# Recognition of a Helicobacter rhodanese domain-containing protein by an antibody Fv

The target is a rhodanese domain-containing protein from an unclassified Helicobacter.

Target sequence: MNKNTSPRAVNPKDLKKMIDNCILIDVRNKGYFLIDHLKDSINVESAKRIGYIAQENKDKKILLYCHSGTTAKNISDELANSGIDNVYYVNGSFSEIVKADVEIIYYNQEK

Starting Fv, numbered sequentially along each chain: VH: QVQLQQSGPELEKPGASVKISCKASGYTFTGHIMNWVKQSHGKSLEWIGLIIPLFDYTSYNQKFRGKATLTVDKSSSTAYMDLLSLTSEDSAVYFCARLNTRSTSFDYWGSGTPVTVSS VL: DIELTQSPAIMSASPGEKVTMTCSASSSIYSLHWYQQKSGTSPKRWIYDTSKLASGVPGRFSGSGSGNSYSLTISSVEAEDDATYYCQQTYGFPWTFGSGTKVEIK

Folding the sequences together gives this model.
Amino acid sequence: MNKNTSPRAVNPKDLKKMIDNCILIDVRNKGYFLIDHLKDSINVESAKRIGYIAQENKDKKILLYCHSGTTAKNISDELANSGIDNVYYVNGSFSEIVKADVEIIYYNQEK
Amino acid sequence: QVQLQQSGPELEKPGASVKISCKASGYTFTGHIMNWVKQSHGKSLEWIGLIIPLFDYTSYNQKFRGKATLTVDKSSSTAYMDLLSLTSEDSAVYFCARLNTRSTSFDYWGSGTPVTVSS
Amino acid sequence: DIELTQSPAIMSASPGEKVTMTCSASSSIYSLHWYQQKSGTSPKRWIYDTSKLASGVPGRFSGSGSGNSYSLTISSVEAEDDATYYCQQTYGFPWTFGSGTKVEIK
């Protein structure tokens, strides 16, 4: 089992089941968001702005993701320490998210 | 077949500017992200930045801010890089390179444009 | 900036020898790419996503690694492998390359 047992941690394996009931936020640099991102996610890098979104949507889960899960975890922890506890994070890498059978939007591919 | 045809060699004086072109063919130009890379005298490659044609979005290596400007002309499927205020340190071969967005790797490279700045 | 350190800078090998070169990242990354450049030509994508061979790359090439340590191996070198090999990370901006490993085939 993962050493990170935070109640706000989301295993990438569980992502498909949760994704439709969450506000999805990519906390990566905008350049990465434009290259690829989870379908229906928005790009917000600021913990302060994420806090405002979470407070305006108290009845919903906010789900953060990034490259490694580290930045997302740090933001979730920061907001929880300030009393905002509906901000969850994917405890895993973007590569693991891609493997989780979820839809990824890639920049305007030819396919 | 994918081709990235770059403009020919440039010989310039210090303080001048140069505009390098990279004409794409064999794929939908706006469907891929273009990168620029500097290679000086057998040294390692340096990433200059990228441009996303559909959004006119650029991201630069901080080292090249103020030195390089990336643009595109979508109607001619051509990417451009302007190098400003040339010095001898800008003497290098410059490549355009197409990003494969699924792997985030450079799957095709341009022919290279040598730029020489005389002292 | 994520620094990539390639080792060795230069190596010599005879046809049929196994060679291995390394690329070390200053912090953990999740994948690494390799490019082959022959003298006077443009780089070519060689190995991407750590271990996937680009189209047309001979099966004697392989890539491996994770975290901050990656390698490229040629199981039995051939004369056409005489080139410089560069590693690249695209995990964090600015994207960076290693300084290259020049392989000289005797």

All structures and binding changes described here come from computational prediction, not from laboratory measurement.

## CDR-H1 and the target's C-terminal tail

Provided heavy-chain H32->F is present, the antibody's hold on the target is predicted to tighten. The histidine lies against target E110 and hydrogen-bonds to it, whereas the phenylalanine only grazes target Y107, N108 and E110. These contacts do not explain the gain. The variant becomes the parent sequence, the best design so far, on which trials are built and against which they are judged.

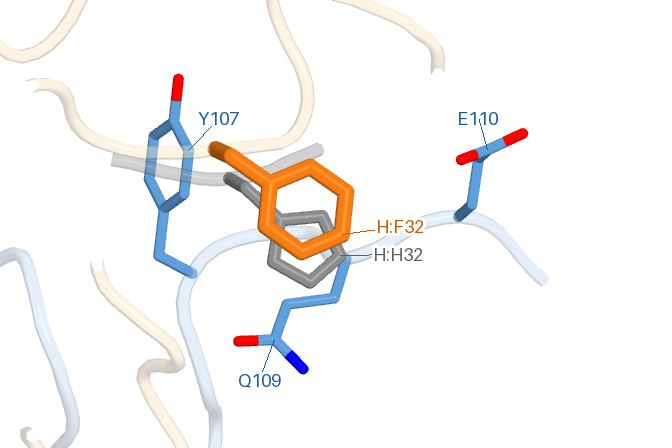
Heavy-chain H32->F, with the old side chain in gray, the new one in orange and target Y107, Q109 and E110 in blue. The close-ups each come from a single predicted structure, whose polar contacts are dashed; only those that persist from model to model count as bonds in the text.

Heavy-chain T28->I appears to have little effect on predicted binding. Both side chains rest against target E110. The variant adds a backbone hydrogen bond to that residue without evident benefit, and the threonine stays.

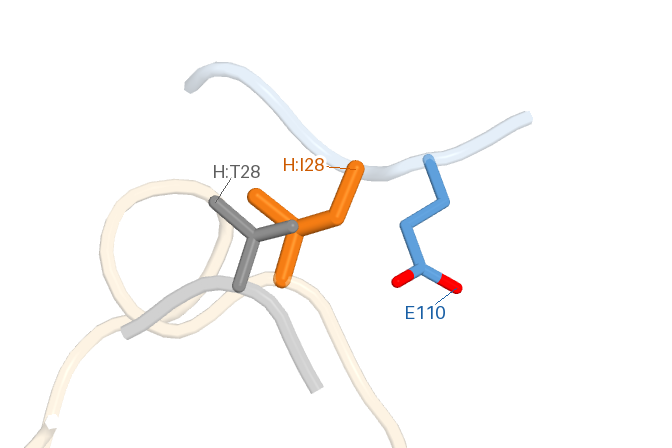
Heavy-chain T28->I beside target E110.

The heavy-chain F32->V variant shows essentially unchanged binding in the model. Valine merely brushes target Y107, and light-chain F93 loses its backbone hydrogen bond to target Y32. Since valine does about as well as phenylalanine, the position may favor nonpolar character more than a ring. The parent sequence keeps phenylalanine.

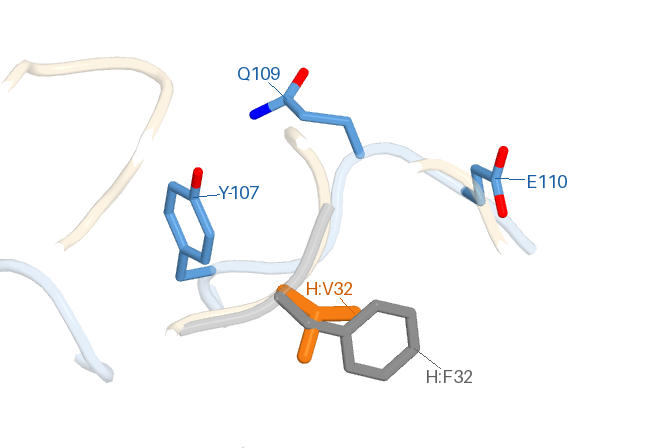
Heavy-chain F32->V near target Y107, Q109 and E110.

## The heavy-chain loops around target I35 and Y107

Predicted binding by the heavy-chain P53->G + T101->D variant falls far behind that of the parent sequence. Originally the proline skims target Y107 while the threonine sits against target I35 and Y107; the variant cannot be placed reliably on the target. Glycine may loosen CDR-H2, or aspartate may bring a charge into largely nonpolar surroundings, but the trial cannot separate the two.

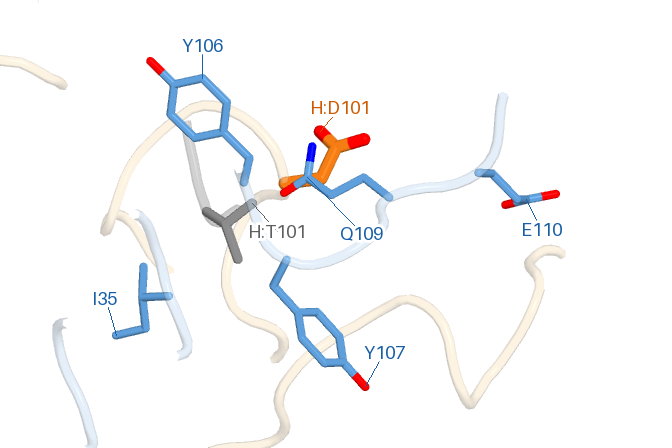
Heavy-chain T101->D, laid onto the parent sequence's pose, with target I35, Y106, Y107, Q109 and E110.

After heavy-chain F32->V + I33->L, computed binding is greatly reduced. In the parent sequence, the isoleucine leans on target Y107 and the phenylalanine lightly touches the tail, but no dependable complex emerges for the variant. Because the valine is tolerated alone, suspicion falls on the leucine or on the pairing. Leucine matches isoleucine in size, so shape may be the issue.

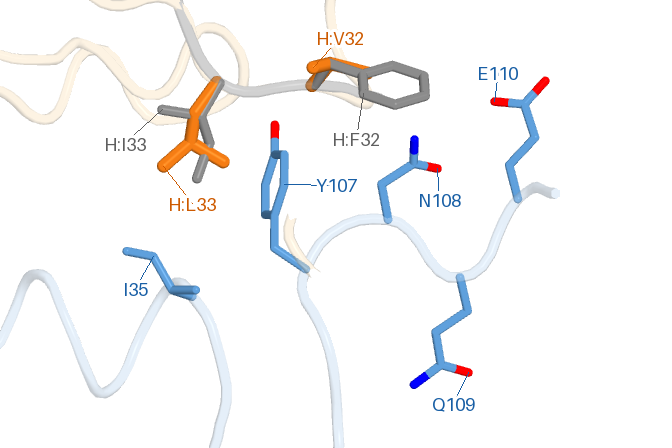
Heavy-chain F32->V + I33->L with target I35 and Y107 through E110.

For heavy-chain T28->P + I33->F, the predicted consequence for complex formation is no clear difference. Proline keeps the contact with target E110, and phenylalanine reaches target I35 as well as Y107. Heavy-chain R102 gains contacts with the tail, but heavy-chain L99 leaves target I35, and backbone hydrogen bonds from heavy-chain L54 and light-chain F93 disappear. Gains and losses may cancel, and neither mutation is kept.

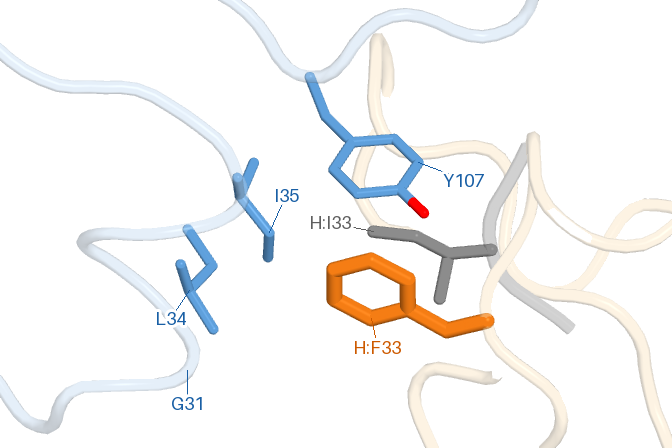
Heavy-chain I33->F among target G31, L34, I35 and Y107.

## The light-chain loops at target Y32 and H67

With heavy-chain Y57->N + light-chain G92->L + light-chain F93->T in place, the hold on the target is expected to loosen sharply. The original aromatic rings together cover target N29 through Y32 and L34, and the glycine backbone hydrogen-bonds to target Y32. The variant has no trustworthy binding geometry. Lost aromatic surface and crowding where the glycine stood are both plausible causes.

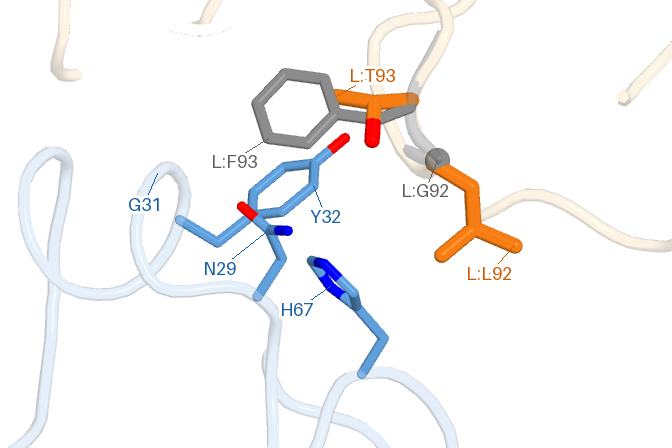
Light-chain G92->L + F93->T, laid onto the parent sequence's pose, with target N29, G31, Y32 and H67.

Light-chain Y30->N + T90->Y appears to leave modelled binding about where it is. The asparagine trades tyrosine's contact with target S93 for a hydrogen bond to the backbone of target H67. Light-chain position 90 still bonds to target Y32 through its own backbone, which may explain why a much larger side chain is accepted. The parent sequence stands.

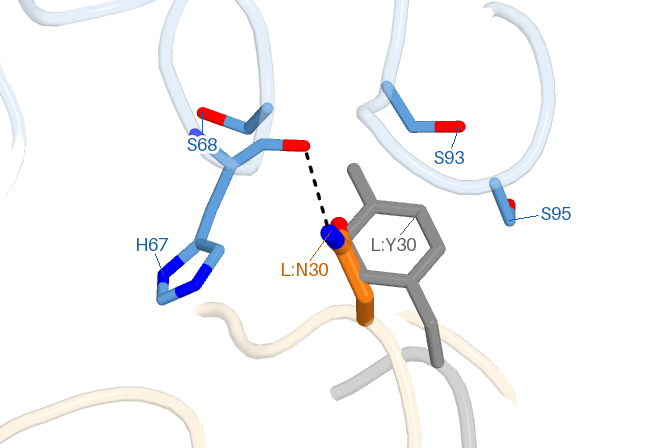
Light-chain Y30->N near target H67, S68, S93 and S95.

The heavy-chain G31->S + light-chain F93->L variant shows reduced predicted binding. Serine settles against target Q109, which glycine hardly reaches. Leucine holds on to target Y32 but gives up phenylalanine's contacts with target N29 and G31. Light-chain T90 and Y91 also lose their backbone bonds to target Y32, and heavy-chain L99 parts from target I35. A less well seated CDR-L3 is a likely cause, though the serine may contribute.

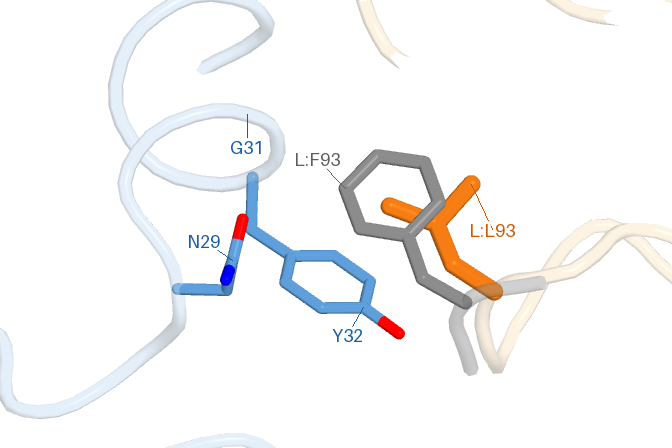
Light-chain F93->L beside target N29, G31 and Y32.

Computed binding by the heavy-chain T28->Y + light-chain Y91->N + light-chain W95->M variant trails that of the parent sequence. Tryptophan hydrogen-bonds to target Y32 and presses against both it and target I35, whereas methionine scarcely meets Y32. Asparagine retains only the backbone bond to target H67. New contacts, from heavy-chain Y28 to target K111 and from light-chain Y30 to target H67 and S95, apparently fail to compensate.

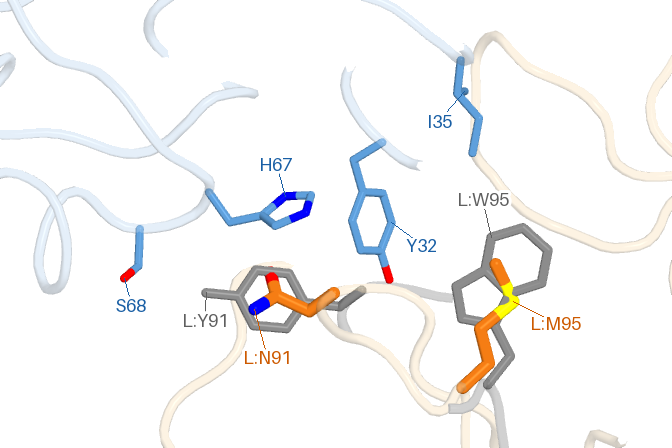
Light-chain Y91->N + W95->M with target Y32, I35, H67 and S68.

After heavy-chain T30->K + light-chain Y91->S, binding is tentatively predicted to be unchanged. Lysine preserves the backbone hydrogen bond to target Y107. Serine keeps the backbone bond to target Y32, although light-chain F93 loses its own. As the serine lets go of target H67, light-chain Y30 shifts there from target S93, perhaps filling the gap. Neither mutation is carried forward.

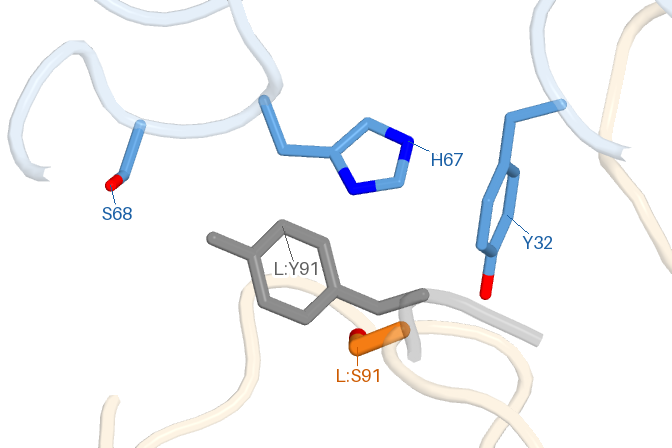
Light-chain Y91->S near target Y32, H67 and S68.

## Between the target helix and Y107

Heavy-chain I52->F + L99->F brings a predicted gain in complex formation. Heavy-chain F52 keeps isoleucine's contacts with target L34 and Y107 and extends to I35, which heavy-chain F99 touches just as leucine does. Elsewhere, heavy-chain R102 approaches the like-charged target K111, and light-chain W95 no longer lies against target Y32. The larger rings plausibly fill this hydrophobic patch better, although neither can be credited alone. Both enter the parent sequence.

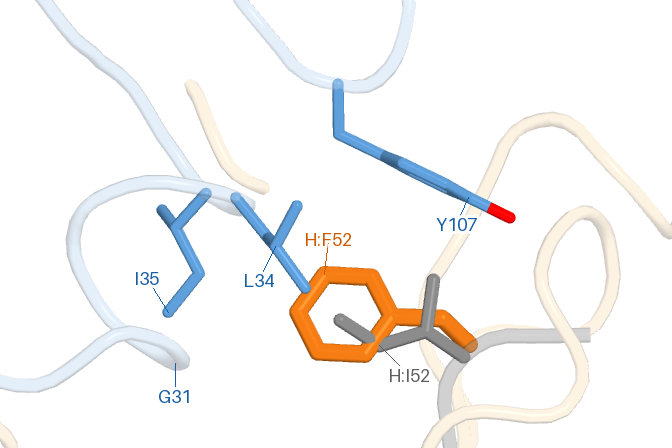
Heavy-chain I52->F among target G31, L34, I35 and Y107.

When heavy-chain F52->I + light-chain F93->Y is present, the modelled hold on the target loosens. The restored isoleucine falls short of target I35, though heavy-chain I33 now reaches it. Tyrosine stays on target Y32 but loses N29 and G31, and light-chain W95 loses its hydrogen bond to target Y32. Either the smaller heavy-chain residue or the added light-chain hydroxyl could be responsible.

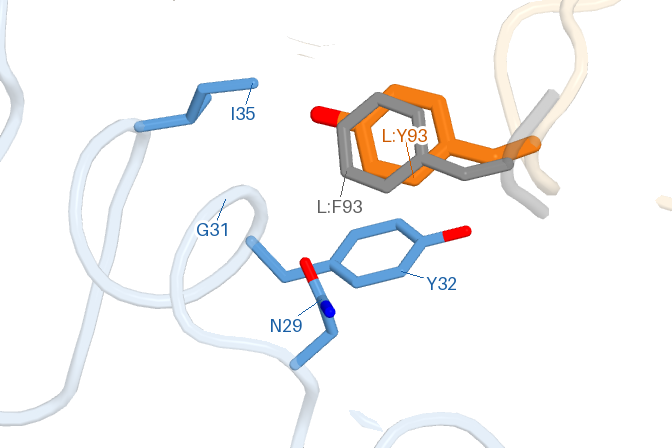
Light-chain F93->Y with target N29, G31, Y32 and I35.

Heavy-chain L54->R + light-chain W95->Y appears to improve predicted binding. Arginine retains leucine's contacts with target Y107 and adds a hydrogen bond to its backbone, as suits a long side chain with a donor at its tip. Heavy-chain N100 and T101 gain hydrogen bonds to target N108, and heavy-chain F52 reaches target G31. The tyrosine, however, only grazes target I35, and light-chain positions 91, 92 and 95 lose their bonds to target Y32. A closer fit to the tail may outweigh those losses, and both mutations are adopted.

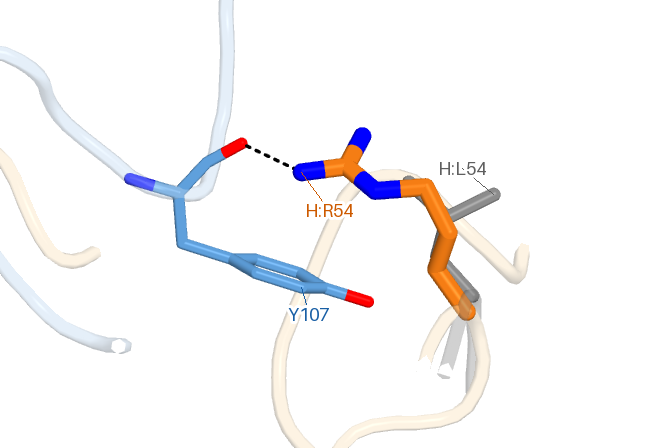
Heavy-chain L54->R beside target Y107.

## CDR-L1 and the rim of the interface

Predicted binding by the light-chain I29->V + Y30->L variant resembles that of the parent sequence. Neither isoleucine nor valine makes lasting contact with the target, and leucine keeps tyrosine's contact with target S95 while losing S93. Heavy-chain T101 settles against target N108, and heavy-chain R102 again nears target K111. The tyrosine ring seems dispensable, but the pair is not retained.

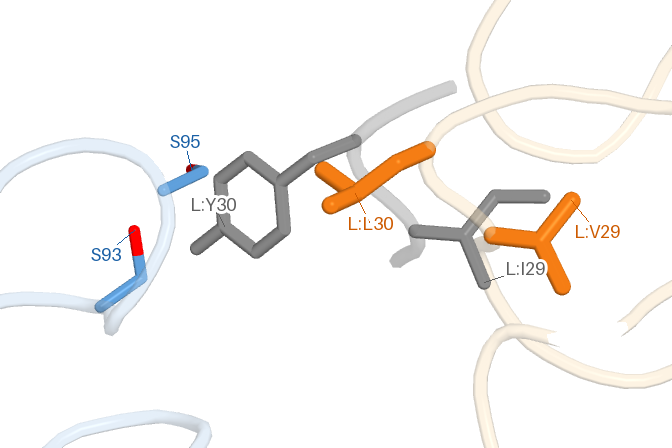
Light-chain I29->V + Y30->L near target S93 and S95.

After heavy-chain T58->A + heavy-chain S105->E + light-chain Y30->L, computed binding improves. Neither heavy-chain position steadily touches the target before or after, and leucine again keeps only target S95. Heavy-chain T101 exchanges a backbone hydrogen bond with target N108 for packing against it. The preceding trial suggests that the heavy-chain mutations matter, perhaps through loop shape or overall charge, but the contacts offer no clear explanation. All three join the parent sequence.

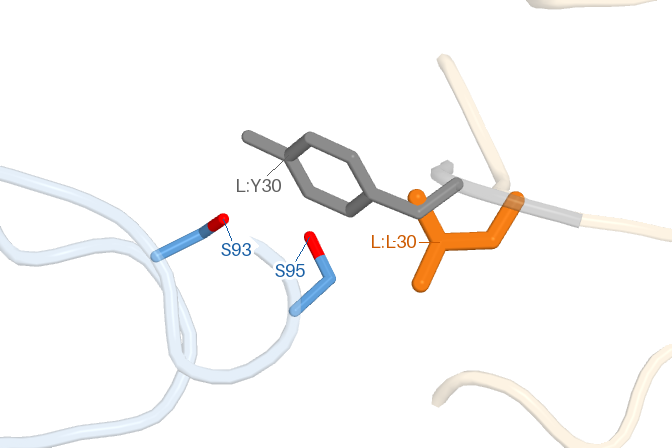
Light-chain Y30->L beside target S93 and S95.

## CDR-H2 and the tip of CDR-H3

For heavy-chain T30->V + F52->E + R102->M, the predicted consequence is a large loss of binding. In the parent sequence, the threonine backbone bonds to target Y107, the arginine lies along target Y106, and the phenylalanine spans target G31, L34, I35 and Y107. No reliable arrangement is found for the variant. Burying glutamate in that hydrophobic patch is the most plausible cost, although the other mutations may share in it.

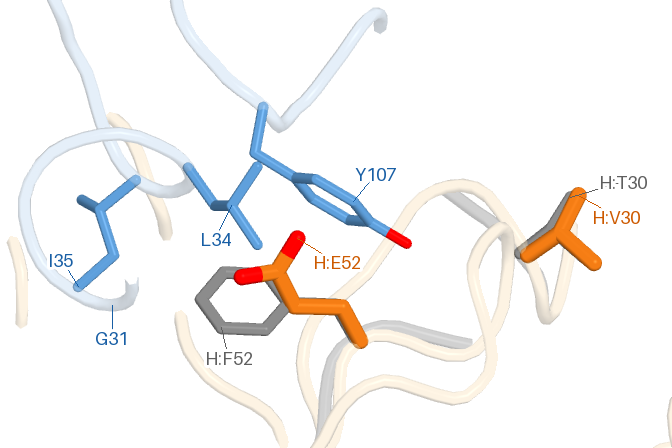
Heavy-chain T30->V + F52->E, laid onto the parent sequence's pose, with target G31, L34, I35 and Y107.

With heavy-chain S103->T present, the grip on the target is expected to stay about the same. Neither residue makes a persistent target contact, so the extra methyl group has nothing obvious to offer. Heavy-chain N100 loses its hydrogen bond to target N108 at little apparent cost, and the serine stays.

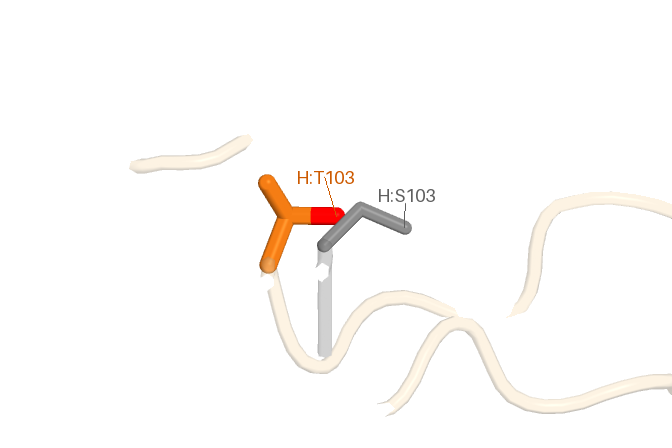
Heavy-chain S103->T, with no target residue close enough to be drawn.

## The interface as a whole

The best design carries heavy-chain H32->F + I52->F + L54->R + T58->A + L99->F + S105->E and light-chain Y30->L + W95->Y. It is predicted to bind far better than the starting Fv, and its interface is modelled with confidence.

Final sequence: VH: QVQLQQSGPELEKPGASVKISCKASGYTFTGFIMNWVKQSHGKSLEWIGLIFPRFDYASYNQKFRGKATLTVDKSSSTAYMDLLSLTSEDSAVYFCARFNTRSTEFDYWGSGTPVTVSS VL: DIELTQSPAIMSASPGEKVTMTCSASSSILSLHWYQQKSGTSPKRWIYDTSKLASGVPGRFSGSGSGNSYSLTISSVEAEDDATYYCQQTYGFPYTFGSGTKVEIK

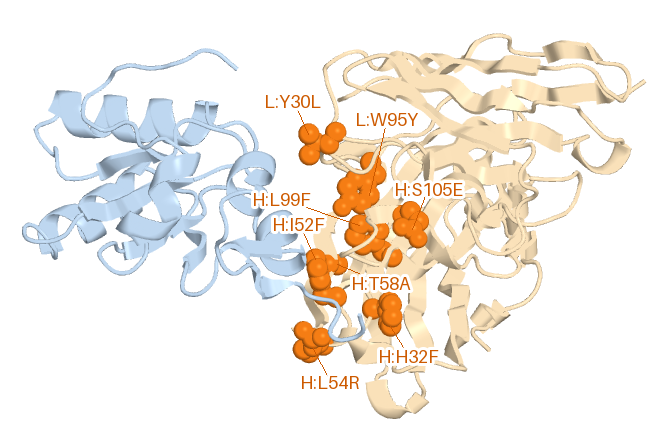
The final complex, with the target in pale blue, the antibody in pale orange and the side chains that differ from the start as orange spheres.

The predictions favor a hydrophobic, largely aromatic cover over target L34, I35 and Y107, supplied by heavy-chain I33, F52, F55, Y57 and F99. Beside it they favor hydrogen-bonding partners for the tail: heavy-chain R54 and the heavy-chain T30 backbone at target Y107, and heavy-chain N100 and T101 at target N108. Heavy-chain position 32 does better with a nonpolar residue than with histidine.

Light-chain F93 covers target G31, Y32 and I35, and every variant that replaces it fares worse in the model, though always alongside other mutations. Light-chain Y91 meets target H67, but serine is tolerated there in one combination. Light-chain position 30 and heavy-chain position 28 accept varied side chains, while light-chain position 95 is aromatic in every favored design.

The predictions argue against acidic residues at heavy-chain positions 52 and 101, leucine at heavy-chain position 33, and stripping aromatic rings from the face that meets the target helix, with the caution that each warning rests on combined mutations. Overall, they favor preserving nonpolar packing across target L34, I35 and Y107, while individual hydrogen bonds around that patch can often be traded.